# Fitting a minibinder to a Pseudomonas fimbrial assembly protein

This site on a Pseudomonas fimbrial assembly protein poses a mixed chemical problem. Its strands present leucine, alanine and tryptophan alongside glutamates and small polar side chains, while a glycine-rich loop offers mostly backbone. A binder has to cover the nonpolar surface without leaving the polar groups buried and unpaired.

Target sequence: MSRETLVMKLFKFVAPLWAMTLTPAFAVNAVHHDLQLSATVKAAEFRVDPIGHWPERTRLTYLPEADDFSEFSRDLDIKSTVGGVQVRQTSNFRLVDENNQVNEELDLLVAISGAGGAGGLVPGDGTPLVLMEAPGWADFNVALWTERAIPPGQRLTPGSYSADLNLLFEVLAP

Starting binder, 63 residues: MEFEYESDDGVKVIIKELNDKKVRLTGIQDDNILTQDVQKPPDFKKYVRSLYKIQLRNFKKAQ

All structures and binding effects here are computed predictions, not laboratory measurements.

The starting binder meets the target through strand 4, a loop and helix 1. Its Q39 hydrogen-bonds to target backbone, P41 and P42 rest against a target loop, and Y47, S50, K53, I54 and R57 form the helix's contact face. Each round mutates the template, meaning the best design so far, and is compared with it. Mutations carry forward only when the variant becomes the template.

## Round 1: K53H and I54F

The variant with K53H and I54F scores far below the template. In the template's helix, K53 lies against target W145, and I54 fits among target A111, L121 and W145. Both mutations replace an aliphatic side chain with a rigid ring. The variant has no reliable predicted placement, so its new contacts are unknown.

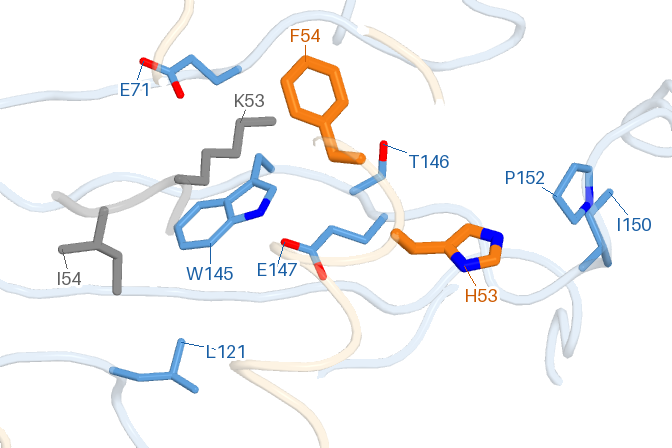
K53H and I54F overlaid on the template pose near target L121, W145 and E147, with old side chains gray, new ones orange and target residues blue. Dashes in these pictures mark polar contacts in a single prediction; only those that persist from model to model count as bonds in the text.

## Round 2: Y47K and K53H

Together, Y47K and K53H score below the template. Binder Y47 covers target L109 and L121, and lysine offers less nonpolar surface there. Histidine shortens the side chain beside target W145 and is usually uncharged. Either could matter, but the model settles on no dependable complex.

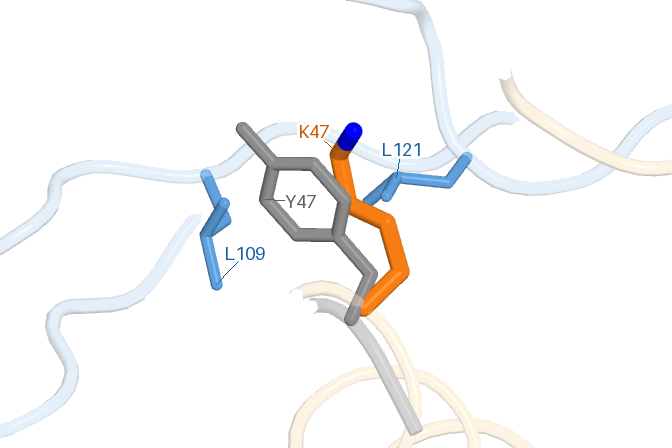
Y47K overlaid on the template pose beside target L109 and L121.

## Round 3: V38E and R49T

With V38E and R49T, the design scores far below the template. Binder V38, on strand 4, grazes target G117, G119 and G120, and helix residue R49 just reaches target E147. Adding a carboxylate and removing a positive charge may suit this acidic site poorly, though the variant's position is too uncertain to tell.

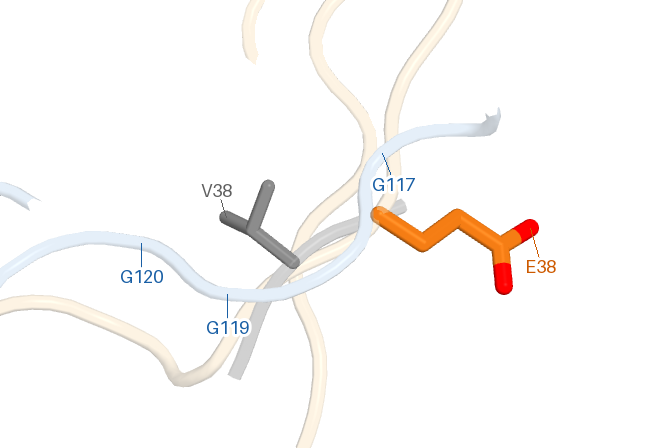
V38E overlaid on the template pose at target G117, G119 and G120.

## Round 4: I54F

I54F alone scores far below the template. The bulkier ring replaces an isoleucine nestled against target A111, L121 and W145, and no trustworthy pose emerges. Phenylalanine is therefore unfavorable in this background even without K53H, perhaps because the surrounding interface cannot make room for it.

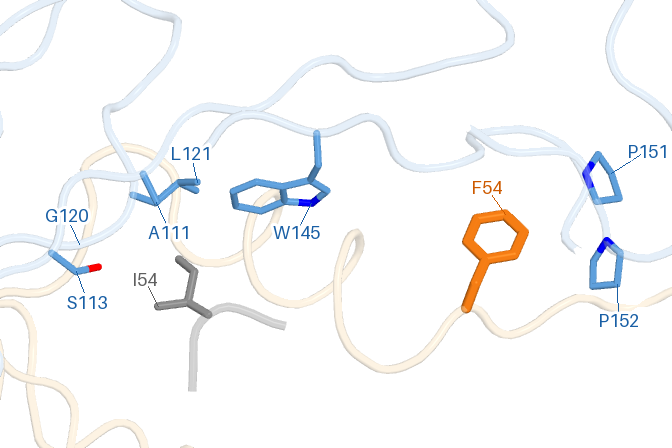
I54F overlaid on the template pose among target A111, G120, L121 and W145.

## Round 5: Y47S and I54F

Pairing Y47S with I54F scores far above the template, and both mutations carry forward. Binder S47 gives up the tyrosine's packing on target L109 and L121, only brushing the latter. Binder F54 keeps target A111 but trades L121 and W145 for G120. New packing appears along the helix: binder S50 on target L109, binder L51 on target L121, and binder R57 on target E71.

Only Y47S separates this variant from round 4, so the effect of F54 depends on position 47. A plausible reading is that removing one large ring lets the helix settle and accommodate another two turns away.

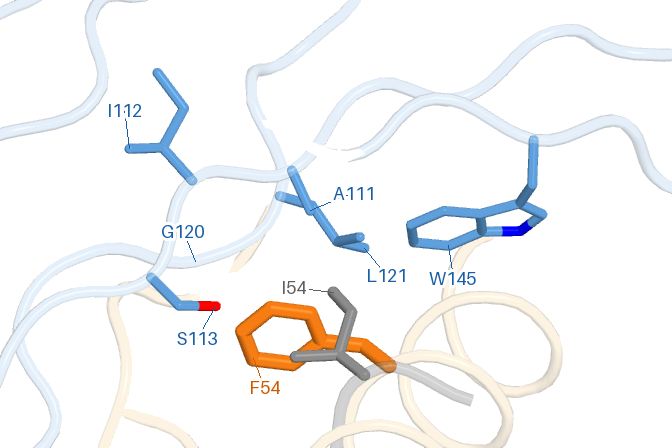
I54F with target A111, G120, L121 and W145.

## Round 6: V38L

V38L scores far below the new template. Where valine skims the target's glycine loop, leucine presses on target G117 and G120, and binder S50 gains a backbone hydrogen bond with target E147. These added contacts do not explain the drop, although a larger side chain may crowd the loop.

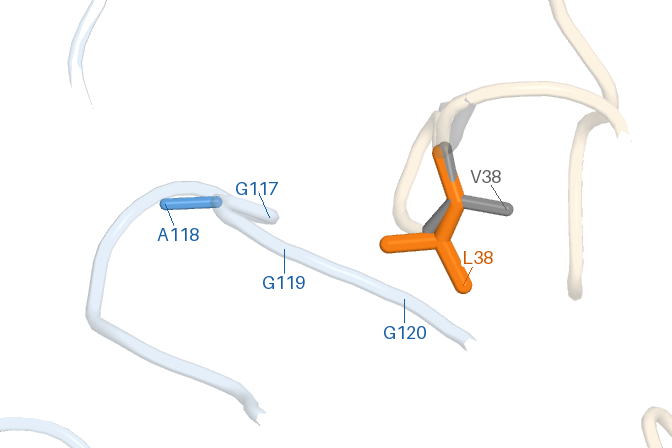
V38L against target G117, A118, G119 and G120.

## Round 7: V38T and S47F

The combination of V38T and S47F scores far below the template. Both original residues make only light contact, V38 with the target's glycine loop and S47 with target L121. The variant cannot be placed with confidence. Restoring a ring at 47 alongside F54 echoes round 4, but the new hydroxyl at 38 may also contribute.

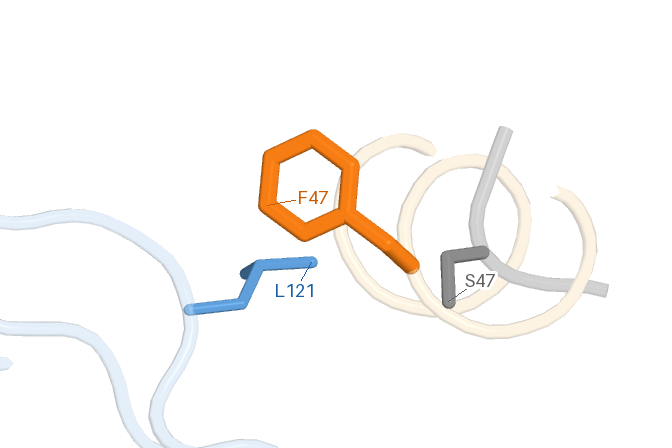
S47F overlaid on the template pose next to target L121.

## Round 8: F54V and R57Y

F54V with R57Y scores far below the template. Binder F54 sits on target A111 and G120, while R57 forms a salt bridge with target E71 and a hydrogen bond with target N141. Valine fills less space, and tyrosine cannot supply the charge. With no convincing pose, the two effects remain unresolved.

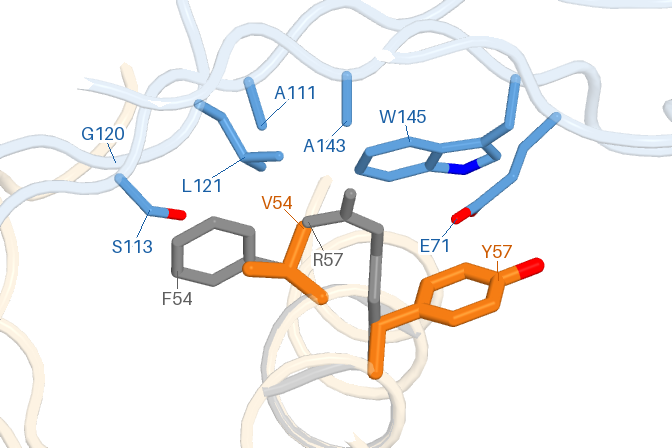
F54V and R57Y overlaid on the template pose near target E71, A111, G120 and A143.

## Round 9: S50Q

The single mutation S50Q scores far below the template. Serine fits against target L109 and L121 while hydrogen-bonding to target E147. Glutamine retains only the L109 contact, and binder K53 loses its packing on target W145. The longer side chain seems to overshoot a spot suited to a small hydroxyl.

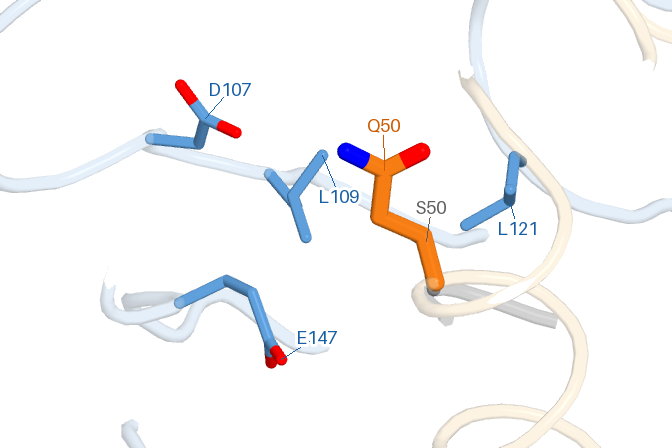
S50Q with target L109, L121 and E147.

## Round 10: Q39H and R49K

A variant carrying Q39H and R49K scores far below the template. Binder Q39 hydrogen-bonds to the backbone of target P128 and V130 and lies against target L129. In this template, binder R49 pairs with target E147 and bonds to the backbone of target R148. Histidine and lysine may fail to reproduce those geometries, but their contacts cannot be reliably predicted.

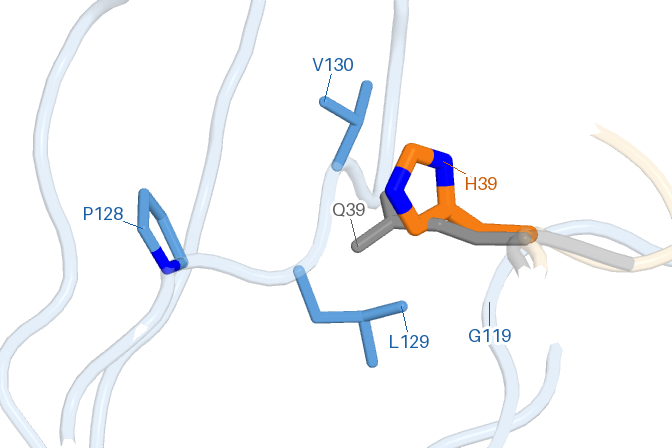
Q39H beside target P128, L129 and V130.

## Round 11: K53R

K53R scores above the template and carries forward. Arginine preserves the lysine's packing on target W145 and its hydrogen bond to the backbone of target T146, then adds a salt bridge with target E71. Its longer reach and broad guanidinium group probably let it serve both polar partners at once.

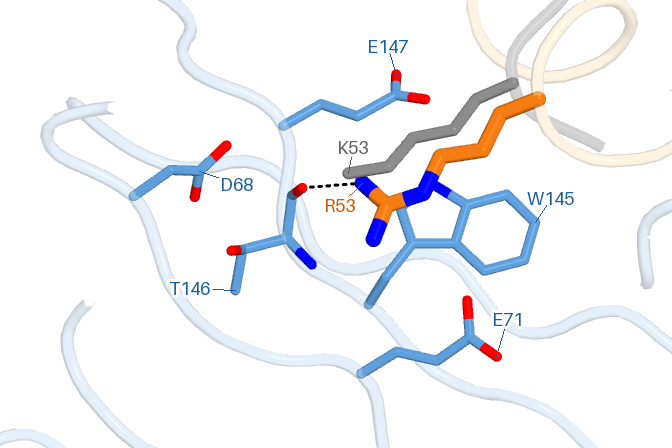
K53R with target E71, W145 and T146.

## Round 12: R53L and K61A

With R53L and K61A, the binder scores far below the template. Leucine lies against target W145 and E147 but loses the salt bridge to target E71 and the bond to target T146. Alanine drops the faint contact between binder K61 and target N141, while binder P42 gains packing on target T127. The polar losses at 53 are the likelier cause, though neither mutation is tested alone.

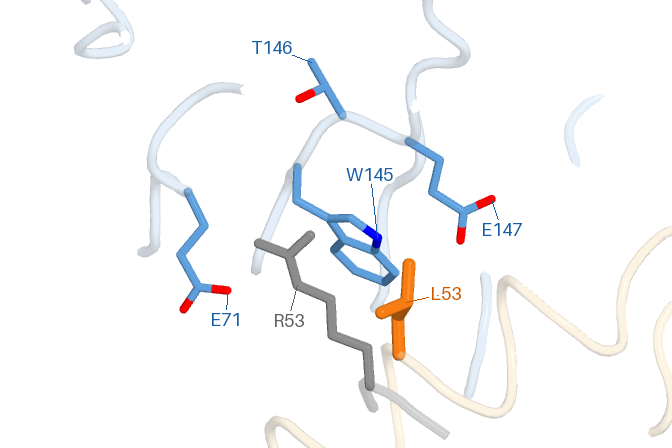
R53L with target E71, W145, T146 and E147.

## Round 13: L51I and R57Y

L51I plus R57Y scores far below the template. Binder L51 rests on target L121, and isoleucine moves its branch closer to the helix backbone. Tyrosine again removes the charge with which binder R57 meets target E71. The predicted arrangement is too doubtful to show which change matters more.

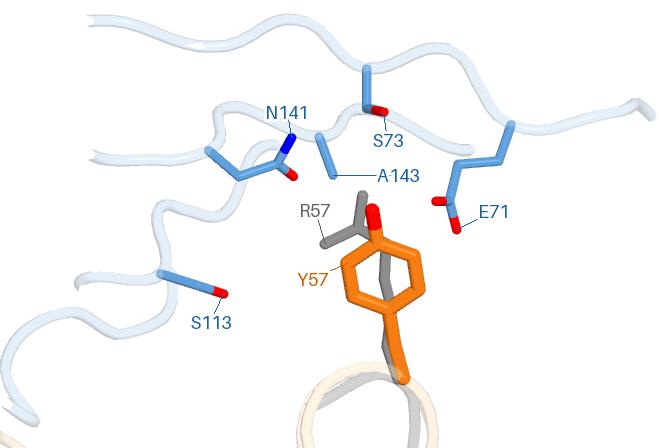
R57Y overlaid on the template pose near target E71, S73 and N141.

## Round 14: P42H and R57N

Introducing P42H and R57N gives a design that scores far below the template. Binder P42 contacts target P123 and D125, and replacing it may loosen the binder's loop. Asparagine is neutral and probably too short to span target E71 and N141 as arginine does. No credible pose is available to check either idea.

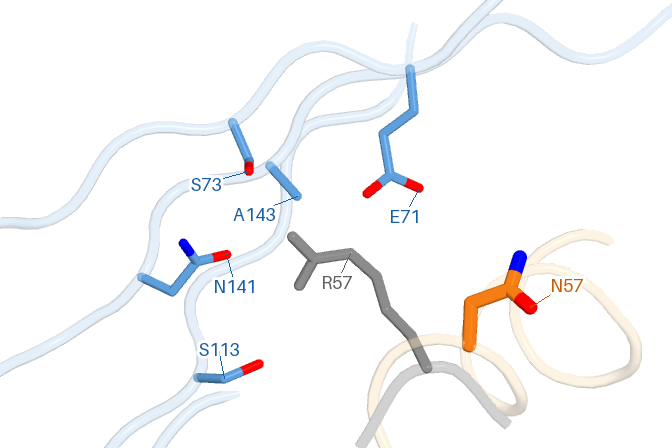
R57N overlaid on the template pose near target E71, N141 and A143.

## Round 15: S47K and K61N

S47K together with K61N scores above the template, and both carry forward. Binder K47 brushes target L109 as well as L121, whereas serine reaches only L121. Binder N61 makes no lasting contact, giving up the lysine's light touch on target N141. These small shifts do not explain the gain or assign it to either mutation. K47 also appears in round 2, but there it accompanies H53 and I54.

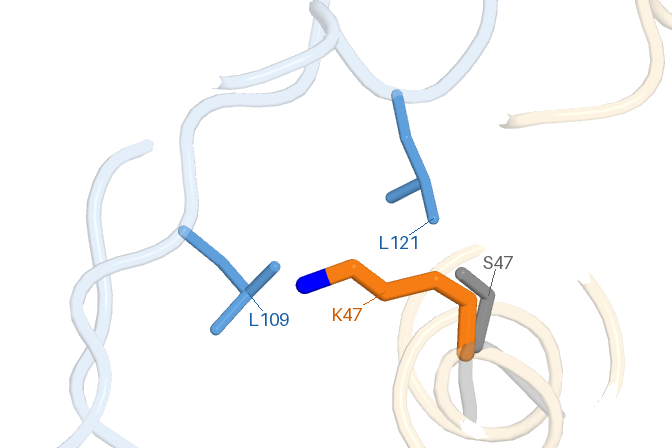
S47K beside target L109 and L121.

## Round 16: R57Y and N58L

The pair R57Y and N58L scores far below the template. Tyrosine keeps the arginine's hydrogen bonds to target S73 and N141 and its packing on target A143, but loses target E71. Leucine turns the hydrogen bond from binder N58 to target S113 into simple packing. Binder V38 and Q39 gain contacts with the target's glycine loop, which apparently cannot offset the polar losses.

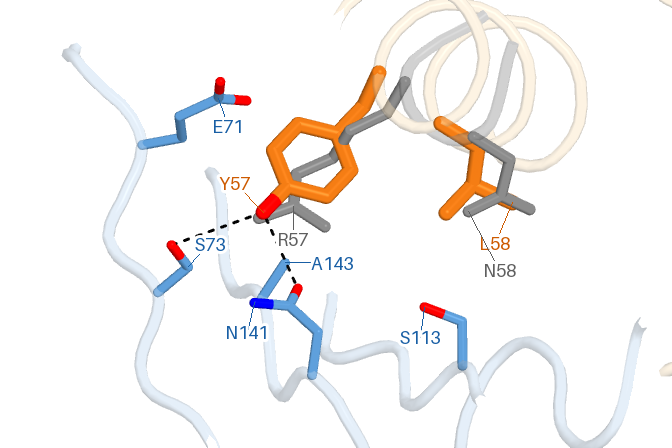
R57Y and N58L with target E71, S73, S113, N141 and A143.

## Round 17: K47M and R57I

K47M combined with R57I scores far below the template. Both mutations remove a positive charge, one at the edge of target L109 and L121, the other facing target E71, S73 and N141. The model finds no secure placement. Isoleucine can form none of the arginine's side-chain polar bonds, making it the stronger suspect.

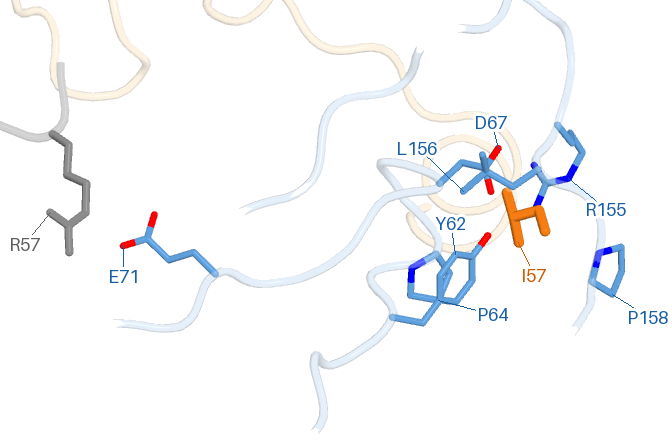
R57I overlaid on the template pose, with target Y62, D67, E71 and R155.

## Round 18: V38Q

On its own, V38Q scores far below the template. Valine only skims target G117 and G119, whereas glutamine bonds to the backbone of the first and leans on the second. Meanwhile, binder S50 loses target L121 and binder R57 loses its bond to target S73. The local gain may come at the cost of shifting the helix.

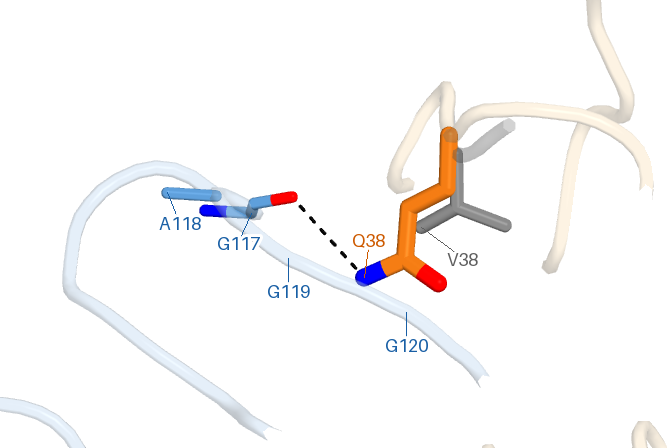
V38Q against target G117, A118, G119 and G120.

## Round 19: P42N and F54V

The variant with P42N and F54V scores far below the template. Binder P42 lies on target P123 and D125, and F54 now covers target A111, I112 and G120. A more flexible loop and a smaller hydrophobic side chain could each be costly, although the resulting complex is too uncertain to interpret.

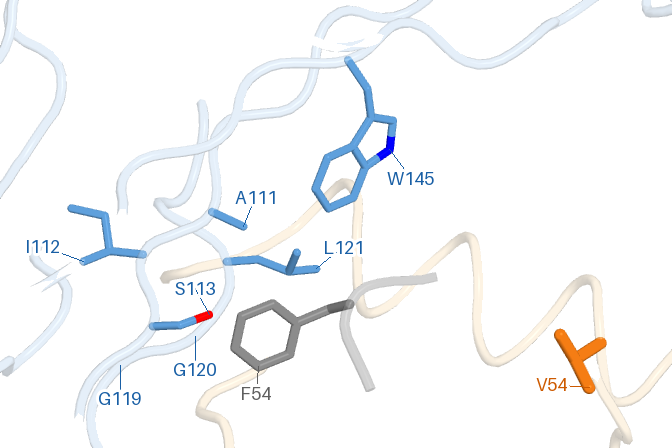
F54V overlaid on the template pose near target A111, I112 and G120.

## The best design and what the target asks of a binder

The best design is the round 15 variant, which scores far above the start and has a confidently predicted interface. It differs from the start by Y47K, K53R, I54F and K61N.

Final sequence: MEFEYESDDGVKVIIKELNDKKVRLTGIQDDNILTQDVQKPPDFKKKVRSLYRFQLRNFKNAQ

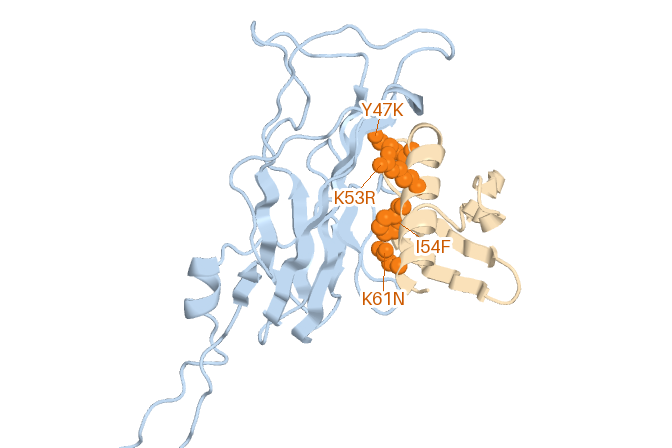
The final complex, with the target pale blue, the binder pale orange and the side chains that differ from the start as orange spheres.

The predictions favor a helix that combines nonpolar packing with long, positively charged side chains. Binder F54 covers target A111, I112 and G120, while binder L51 and P41 cover target L121. The ring at 54 is favored only with serine or lysine at 47, and fares poorly in every variant with an aromatic residue there. Arginines at binder positions 53 and 57 both pair with target E71 and hydrogen-bond nearby. The preference at 53 is shown by a single mutation. Every replacement of R57 scores far lower, but always in company with another change.

Around this core, the predictions favor a small hydroxyl at binder position 50, facing target E147, and a compact valine at 38 beside the target's glycine loop. The best design also keeps Q39 and R49 for hydrogen bonds to target backbone, N58 for target S113, and Q36 and P42 against the target's loop, though their separate contributions are untested. The changes to avoid are enlarging binder positions 38 or 50, combining rings at 47 and 54, and removing the positive charges facing target E71.